# Tuning a minibinder against a Clostridium ATP-cone protein

The target is an ATP-cone domain-containing protein from Clostridium, possibly a single domain of it: MEIIKKSGKLEAFDESKLKTSIANSARDTKGVHLTESDLNSIVKDIKNIVKNIRKDNEKTSSYELIGIINDVLKKNKFHEVLKEYIAFNDKK

The starting design is an 87-residue minibinder: MKTLTLGVNKRFLEKYPDDLRELLKANGQSDESIKYIISGLAATLEIFPIANLSIPLKISIEEVKRILKEAIEEGVAEIEEVKDVNN

Predicted starting complex, target first:
């Protein structure tokens, strides 16, 4: 499965990179404590939604992924983390 | 494959959300995918003045221009690039 970046460049979906990005974003968000268990649950939920929307070898937009991350973060009471995620990942 | 890059601002989402949905539906995106794309764009435009949406292009560029005619004329949407990405 591949992500179409904002630049138009293709990048393989990397669960470990996603996990690291969310962890870093939570660290940079004041008043948020994200446990390893929370992080693993969030990444699992994101992966399941992506898989349900896409079949093998389908491509998805980075904005679709951001929207999925937003929904999962809100569900898990971590909606504040999204701003830091977007700010960091827009530079790429 | 061809990739469309569309530059949009917050006013585009405020004024032309149905045109964006029509574009994405015509391009073969599911309703669930469209929901997430719009949500992601909206969240991004709360932080940055412009967002560049890149999607696989499955319709003609003329169809894109037709659907987004008013948004492009107003300057709240712009076709930034159409390119072939690796055969």
């Amino acid at each position: 499965m591949e992500i179409i970046k904002k630049s138009g460049k293709l990048e393989a979906f990397d669960e470990s990179k996603l996990k690291t990005s969310i962890a870093n974003s939570a660290r940079d968000t004041k008043g948020v404590h994200l446990t390893e268990s929370d992080l693993n649950s969030i990444v699992k939920d994101i992966k399941n939604i992506v898989k349900n929307i896409r079949k093998d070898n389908e491509k998805t937009s980075s904005y679709e992924l951001i929207g999925i991350i937003n929904d999962v973060l809100k569900k898990n009471k971590f909606h504040e983390v999204l701003k830091e995620y977007i700010a960091f990942n827009d530079k790429k | 494959m061809k990739t469309l890059t569309l530059g949009v601002n917050k006013r585009f989402l405020e004024k032309y959300p149905d045109d964006l949905r029509e574009l994405l539906k015509a391009n073969g995106q599911s309703d669930e995918s469209i929901k997430y794309i719009i949500s992601g764009l909206a969240a991004t435009l709360e932080i940055f003045p412009i967002a560049n949406l890149s999607i696989p292009l499955k319709i003609s560029i003329e169809e894109v221009k037709r659907i987004l005619k008013e948004a492009i004329e107003e300057g709240v949407a712009e076709i930034e690039e159409v390119k072939d990405v690796n055969n």

The binder's third helix lies against target helices bearing Ile53, Tyr63, Glu64 and Ile86, while its strands meet target Ile4, Lys6 and Leu10. All structures and outcomes here come from computation, not from measurements of binding.

## 1. What does S39N do?

Predicted binding is about the same, so Ser39 stays. This serine in the binder's third helix hydrogen-bonds to target Asn70, whereas asparagine only grazes target Gly67 and Asn70. The bond appears dispensable.

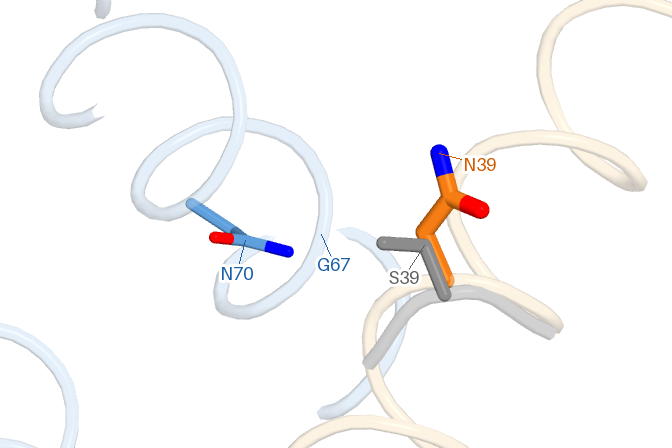
S39N beside target Gly67 and Asn70, with the old side chain gray, the new one orange and target residues blue. Dashes in these pictures mark polar contacts in a single prediction; the discussion ignores those that don't recur across predictions.

## 2. How does N52D fare?

Predicted binding is stronger, and the substitution is kept. Either residue in the binder's second strand makes a backbone hydrogen bond to target Tyr63, but binder Ser54 and Pro56 now gain contacts with target Ile4 and Lys59, respectively. The negative charge may suit nearby target Lys6.

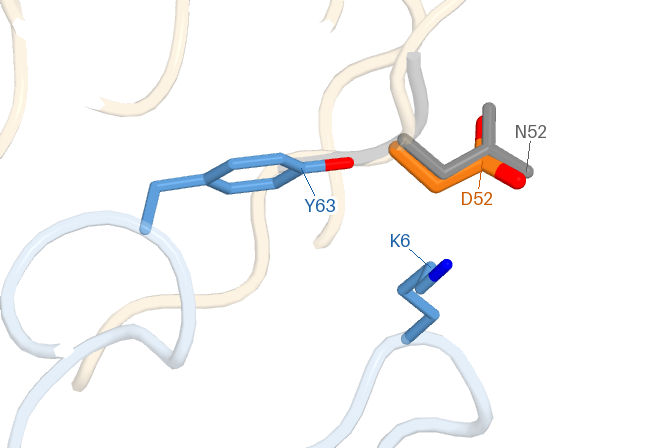
N52D with target Lys6 and Tyr63.

## 3. What happens with T44L?

Predicted binding is much weaker, and Thr44 stays. Both side chains reach target Tyr63 and Ile86 from the third helix. Although binder Val85 gains a contact, Phe48, Ser54 and Pro56 each lose one, suggesting that the larger leucine shifts the binder's fit.

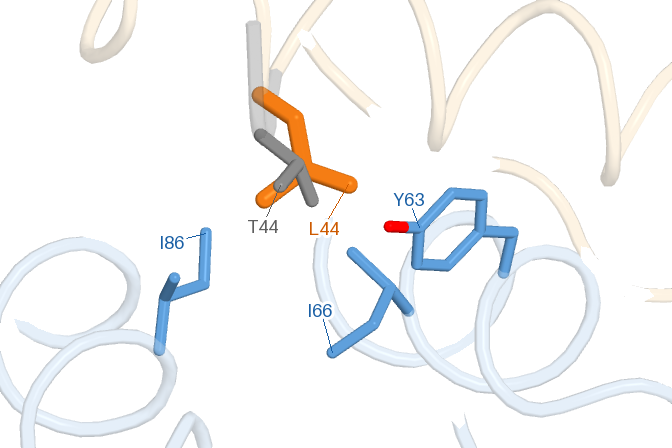
T44L with target Tyr63, Ile66 and Ile86.

## 4. What comes of Q29F/S30P?

With stronger predicted binding, this mutant becomes the best design so far. In a binder loop, Phe29 rests against target Thr60, which glutamine only brushed. Pro30 skims target Ile53 and Arg54, where serine had no lasting contact. Added packing or a stiffer loop could be responsible.

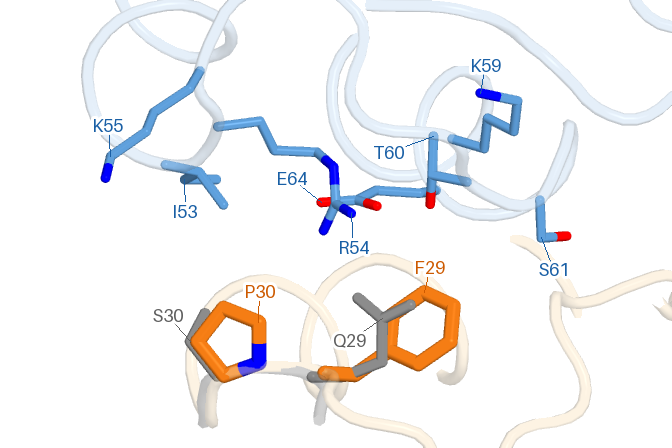
Q29F/S30P with target Ile53, Arg54 and Thr60.

## 5. What is the effect of I37N/P56T?

Predicted binding is far weaker, and neither is kept. In the third helix, Asn37 retains isoleucine's contact with target Glu64 and adds hydrogen bonds to its backbone and to target Ser61. In the second strand, Thr56 largely gives up proline's packing against target Ile4 and Lys59. Hydrogen bonds to target Arg54 and Asn70 also vanish, so the losses may outweigh the new bonds.

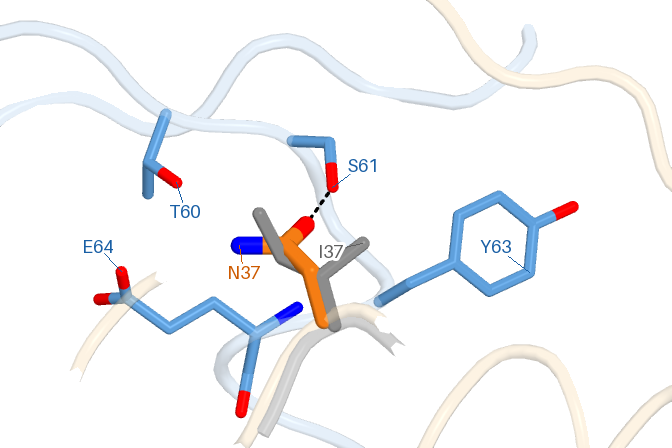
I37N with target Ser61, Tyr63 and Glu64.

## 6. How does T44I/L53Y compare?

The pair is dropped, with much weaker predicted binding. Binder Ile44 adds target Ile66 to threonine's contacts, and Tyr53, in the second strand, meets target Tyr63 as leucine did. Binder Phe29, Ser54 and Pro56 lose packing, perhaps because extra bulk around target Tyr63 displaces the binder.

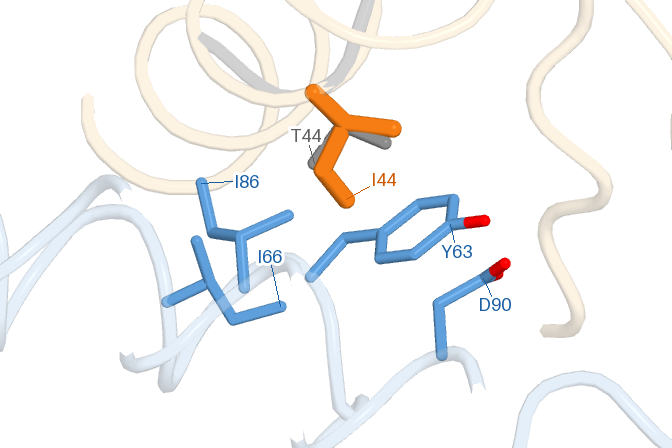
T44I with target Tyr63, Ile66 and Ile86.

## 7. What does F29Y/D52N do?

Predicted binding is essentially unchanged, so Phe29 and Asp52 remain. Binder Tyr29 adds a hydrogen bond to target Thr60 and contact with target Arg54. Asn52 loses the salt bridge to target Lys6 that Asp52 makes in the best design so far. The effects may cancel, or both may be small.

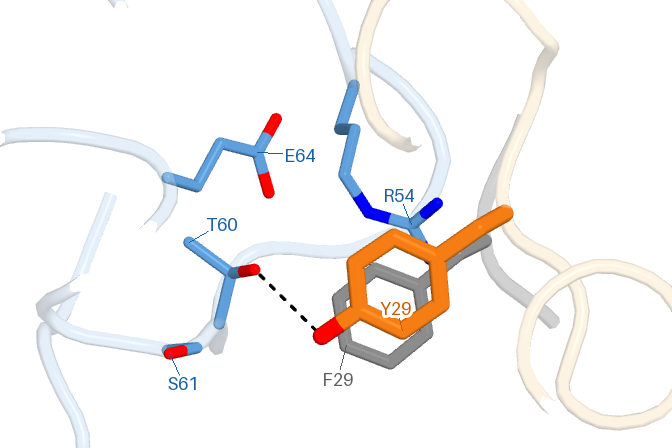
F29Y with target Arg54 and Thr60.

## 8. What about S39K?

Predicted binding holds roughly level, and Ser39 stays. Lysine trades the hydrogen bond to target Asn70 for packing and a salt bridge with target Asp71, while binder Val85 loses target Leu10. Surface salt bridges often add little because water competes for the charges.

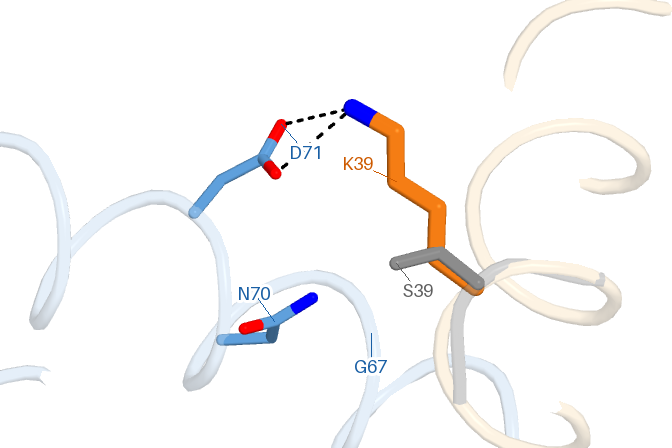
S39K with target Asn70 and Asp71.

## 9. How does T3V/E32I/T44E fare?

Predicted binding is stronger, and all three are carried forward. Val3, in the binder's first strand, and Ile32, in its third helix, keep their predecessors' contacts with target Ile4 and Ile53, respectively, but are more hydrophobic. Binder Glu44 still touches target Tyr63, leaves target Ile86 and forms a salt bridge with target Lys6, despite the like charge of target Asp90 nearby. Any of the three could contribute.

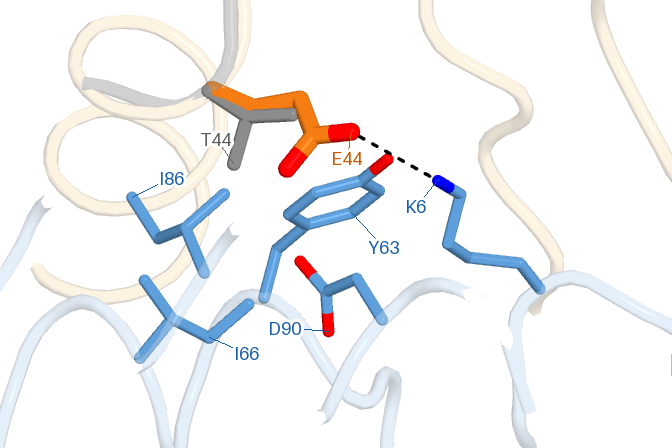
T44E with target Lys6, Tyr63 and Asp90.

## 10. What does S39K do in this background?

Predicted binding is now far weaker, so Ser39 and its hydrogen bond to target Asn70 stay. The mutant cannot be placed reliably on the target, leaving no contacts to explain why a previously tolerated substitution fails.

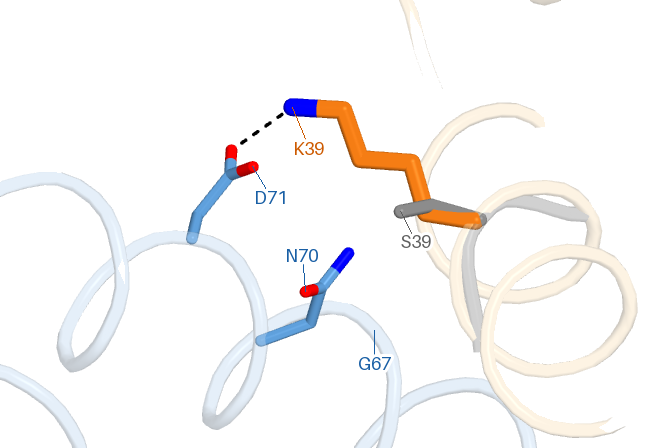
S39K with target Gly67, Asn70 and Asp71.

## 11. What follows from V3G/I55F?

Predicted binding is weaker, and both are discarded. Glycine removes the side chain that lay against target Ile4, while Phe55, in the second strand, hardly reaches the target, much like isoleucine. Binder Met1 and Phe29 also lose contacts. A loosened first strand is one plausible cause.

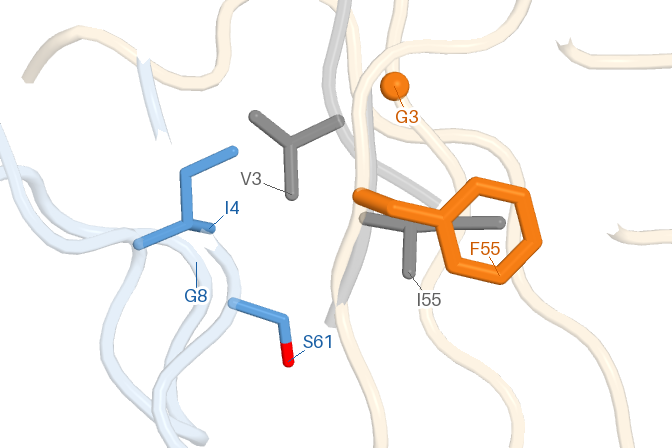
V3G/I55F with target Ile4, Gly8 and Ser61.

## 12. How does S33H compare?

Weaker predicted binding leaves Ser33 in the third helix. Histidine keeps serine's hydrogen bonds to target Arg54 and Glu64, adds one to the backbone of target Ile53 and packs against all three. Binder Ile37 loses target Tyr63, but the contacts do not clearly explain the result.

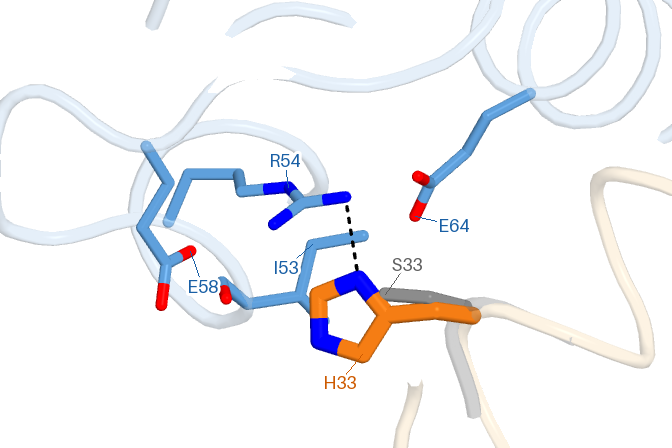
S33H with target Ile53, Arg54 and Glu64.

## 13. What happens with I32V/L41K/L53V?

Predicted binding is much weaker, with no dependable bound arrangement, and none is kept. Previously, binder Ile32 met target Ile53, while Leu41 (third helix) and Leu53 (second strand) met target Tyr63. Shortening two hydrophobic side chains and putting a charge beside that ring may undermine the packing.

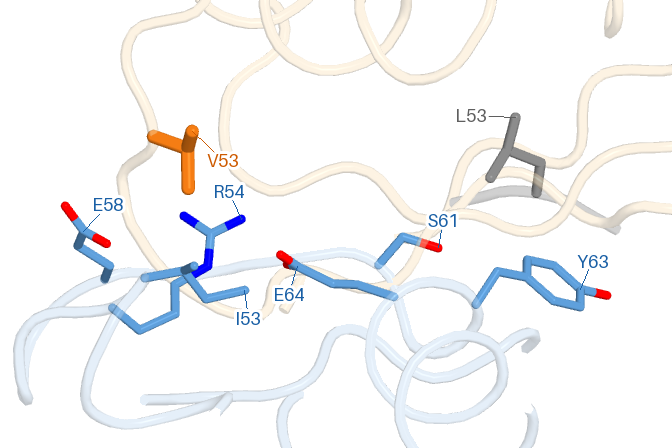
L53V laid onto the earlier design's pose, with target Ser61, Tyr63 and Glu64.

## 14. What is the effect of Y36W?

Predicted binding is far weaker, so Tyr36 stays. From the third helix, tyrosine nestles among target Ile49, Ile53, Glu64, Gly67, Ile68 and Asp71. Tryptophan retains all but Ile53, and its larger ring probably fits this hollow less well.

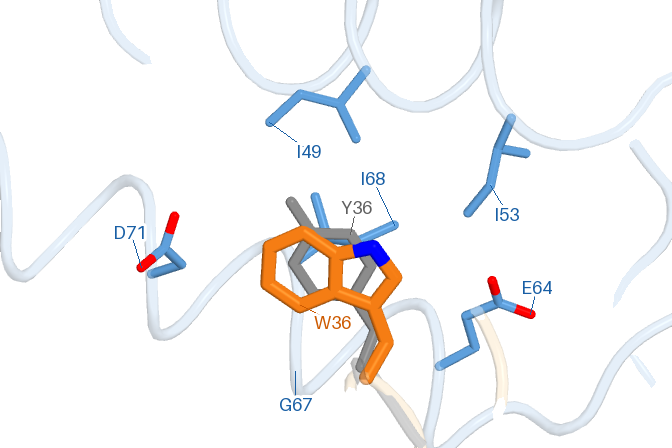
Y36W with target Ile49, Ile53, Gly67 and Ile68.

## 15. What comes of F29Y/G40I?

The mutant is set aside, with much weaker predicted binding and no trustworthy placement. Binder Phe29 had rested on target Thr60, and Gly40, in the third helix, lightly touched target Tyr63, Ile66 and Gly67. Since Tyr29 was tolerated in mutant 7, crowding by Ile40 is the likelier cause, though it is not tested alone.

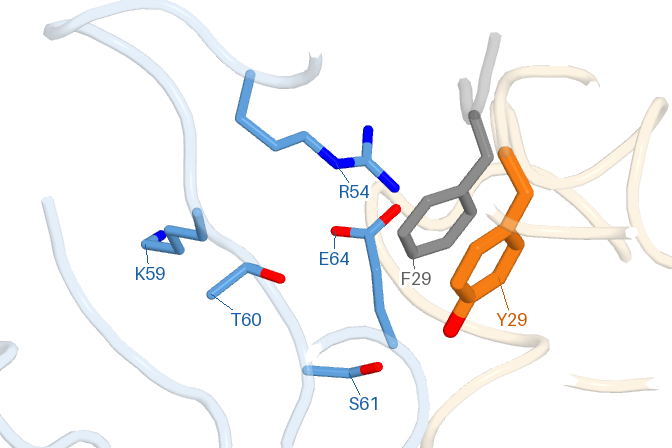
F29Y with target Arg54, Lys59 and Thr60.

## 16. What about G40Y/L53F?

Predicted binding is far weaker, no convincing complex emerges, and neither is retained. Both put aromatic rings where binder Gly40 and Leu53 bordered target Tyr63. There may be too little room for one or both.

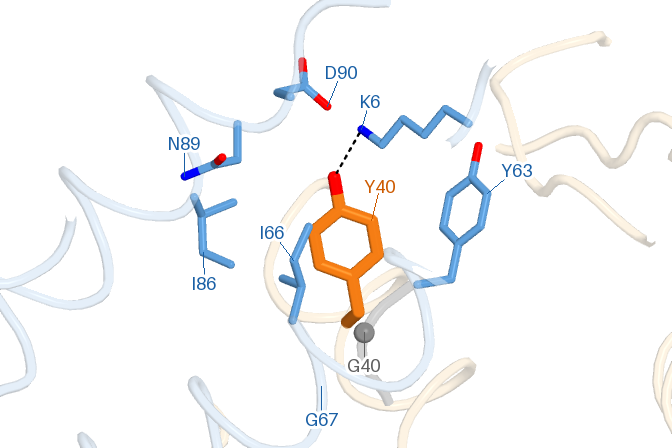
G40Y with target Tyr63, Ile66 and Gly67.

## 17. What does I55V do?

Predicted binding barely changes, and Ile55 stays. Either side chain only grazes target Ile4 and Ser61, so losing a methyl group probably matters little. Binder Phe48 gains contact with target Asp90, without evident benefit.

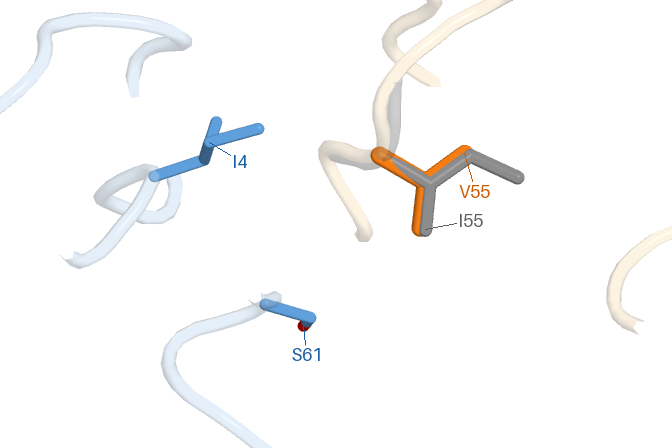
I55V with target Ile4 and Ser61.

## 18. How does Y36V/E44P fare?

Predicted binding is much weaker, the binder's placement is uncertain, and the pair is rejected. Valine is probably too small for the hollow that binder Tyr36 fills. Proline cannot make Glu44's salt bridge to target Lys6 and may distort the third helix.

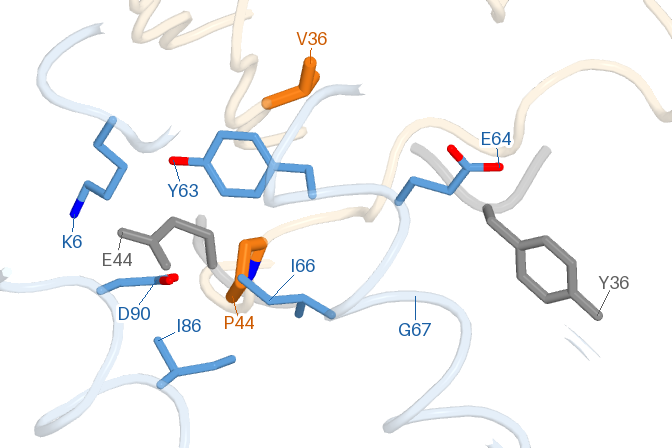
Y36V/E44P laid onto the earlier design's pose, with target Lys6, Tyr63 and Glu64.

## What does this target want from a binder?

The best design overall is mutant 9, carrying T3V/Q29F/S30P/E32I/T44E/N52D, with a confidently modelled interface and far stronger predicted binding than the start: MKVLTLGVNKRFLEKYPDDLRELLKANGFPDISIKYIISGLAAELEIFPIADLSIPLKISIEEVKRILKEAIEEGVAEIEEVKDVNN

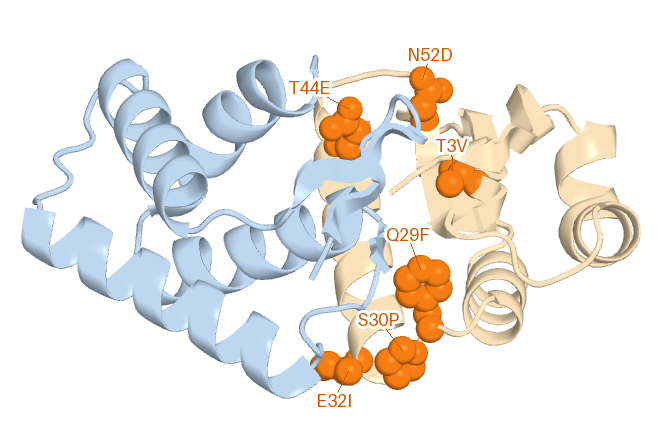
The final complex, with the target pale blue, the binder pale orange and side chains that differ from the start as orange spheres.

The predictions favor a closely fitted binder helix, with Tyr36 in the hollow by target Ile49 and Ile68, a small hydrogen-bonding Ser33 and, apparently, glycine at position 40. Hydrophobic binder residues Ile37, Leu41 and Leu53 surround target Tyr63.

Around this core, they favor hydrophobic side chains at binder positions 3, 29 and 32, proline at 30, and acidic residues at 44 and 52, near target Lys6. Among these, only Asp52 shows its benefit as a single substitution.

The predictions argue against resizing binder Tyr36, adding bulky hydrophobic groups around target Tyr63, stripping the packing from target Ile4, or putting lysine at binder position 39 in the final sequence. Extra hydrogen bonds alone do not ensure stronger predicted binding.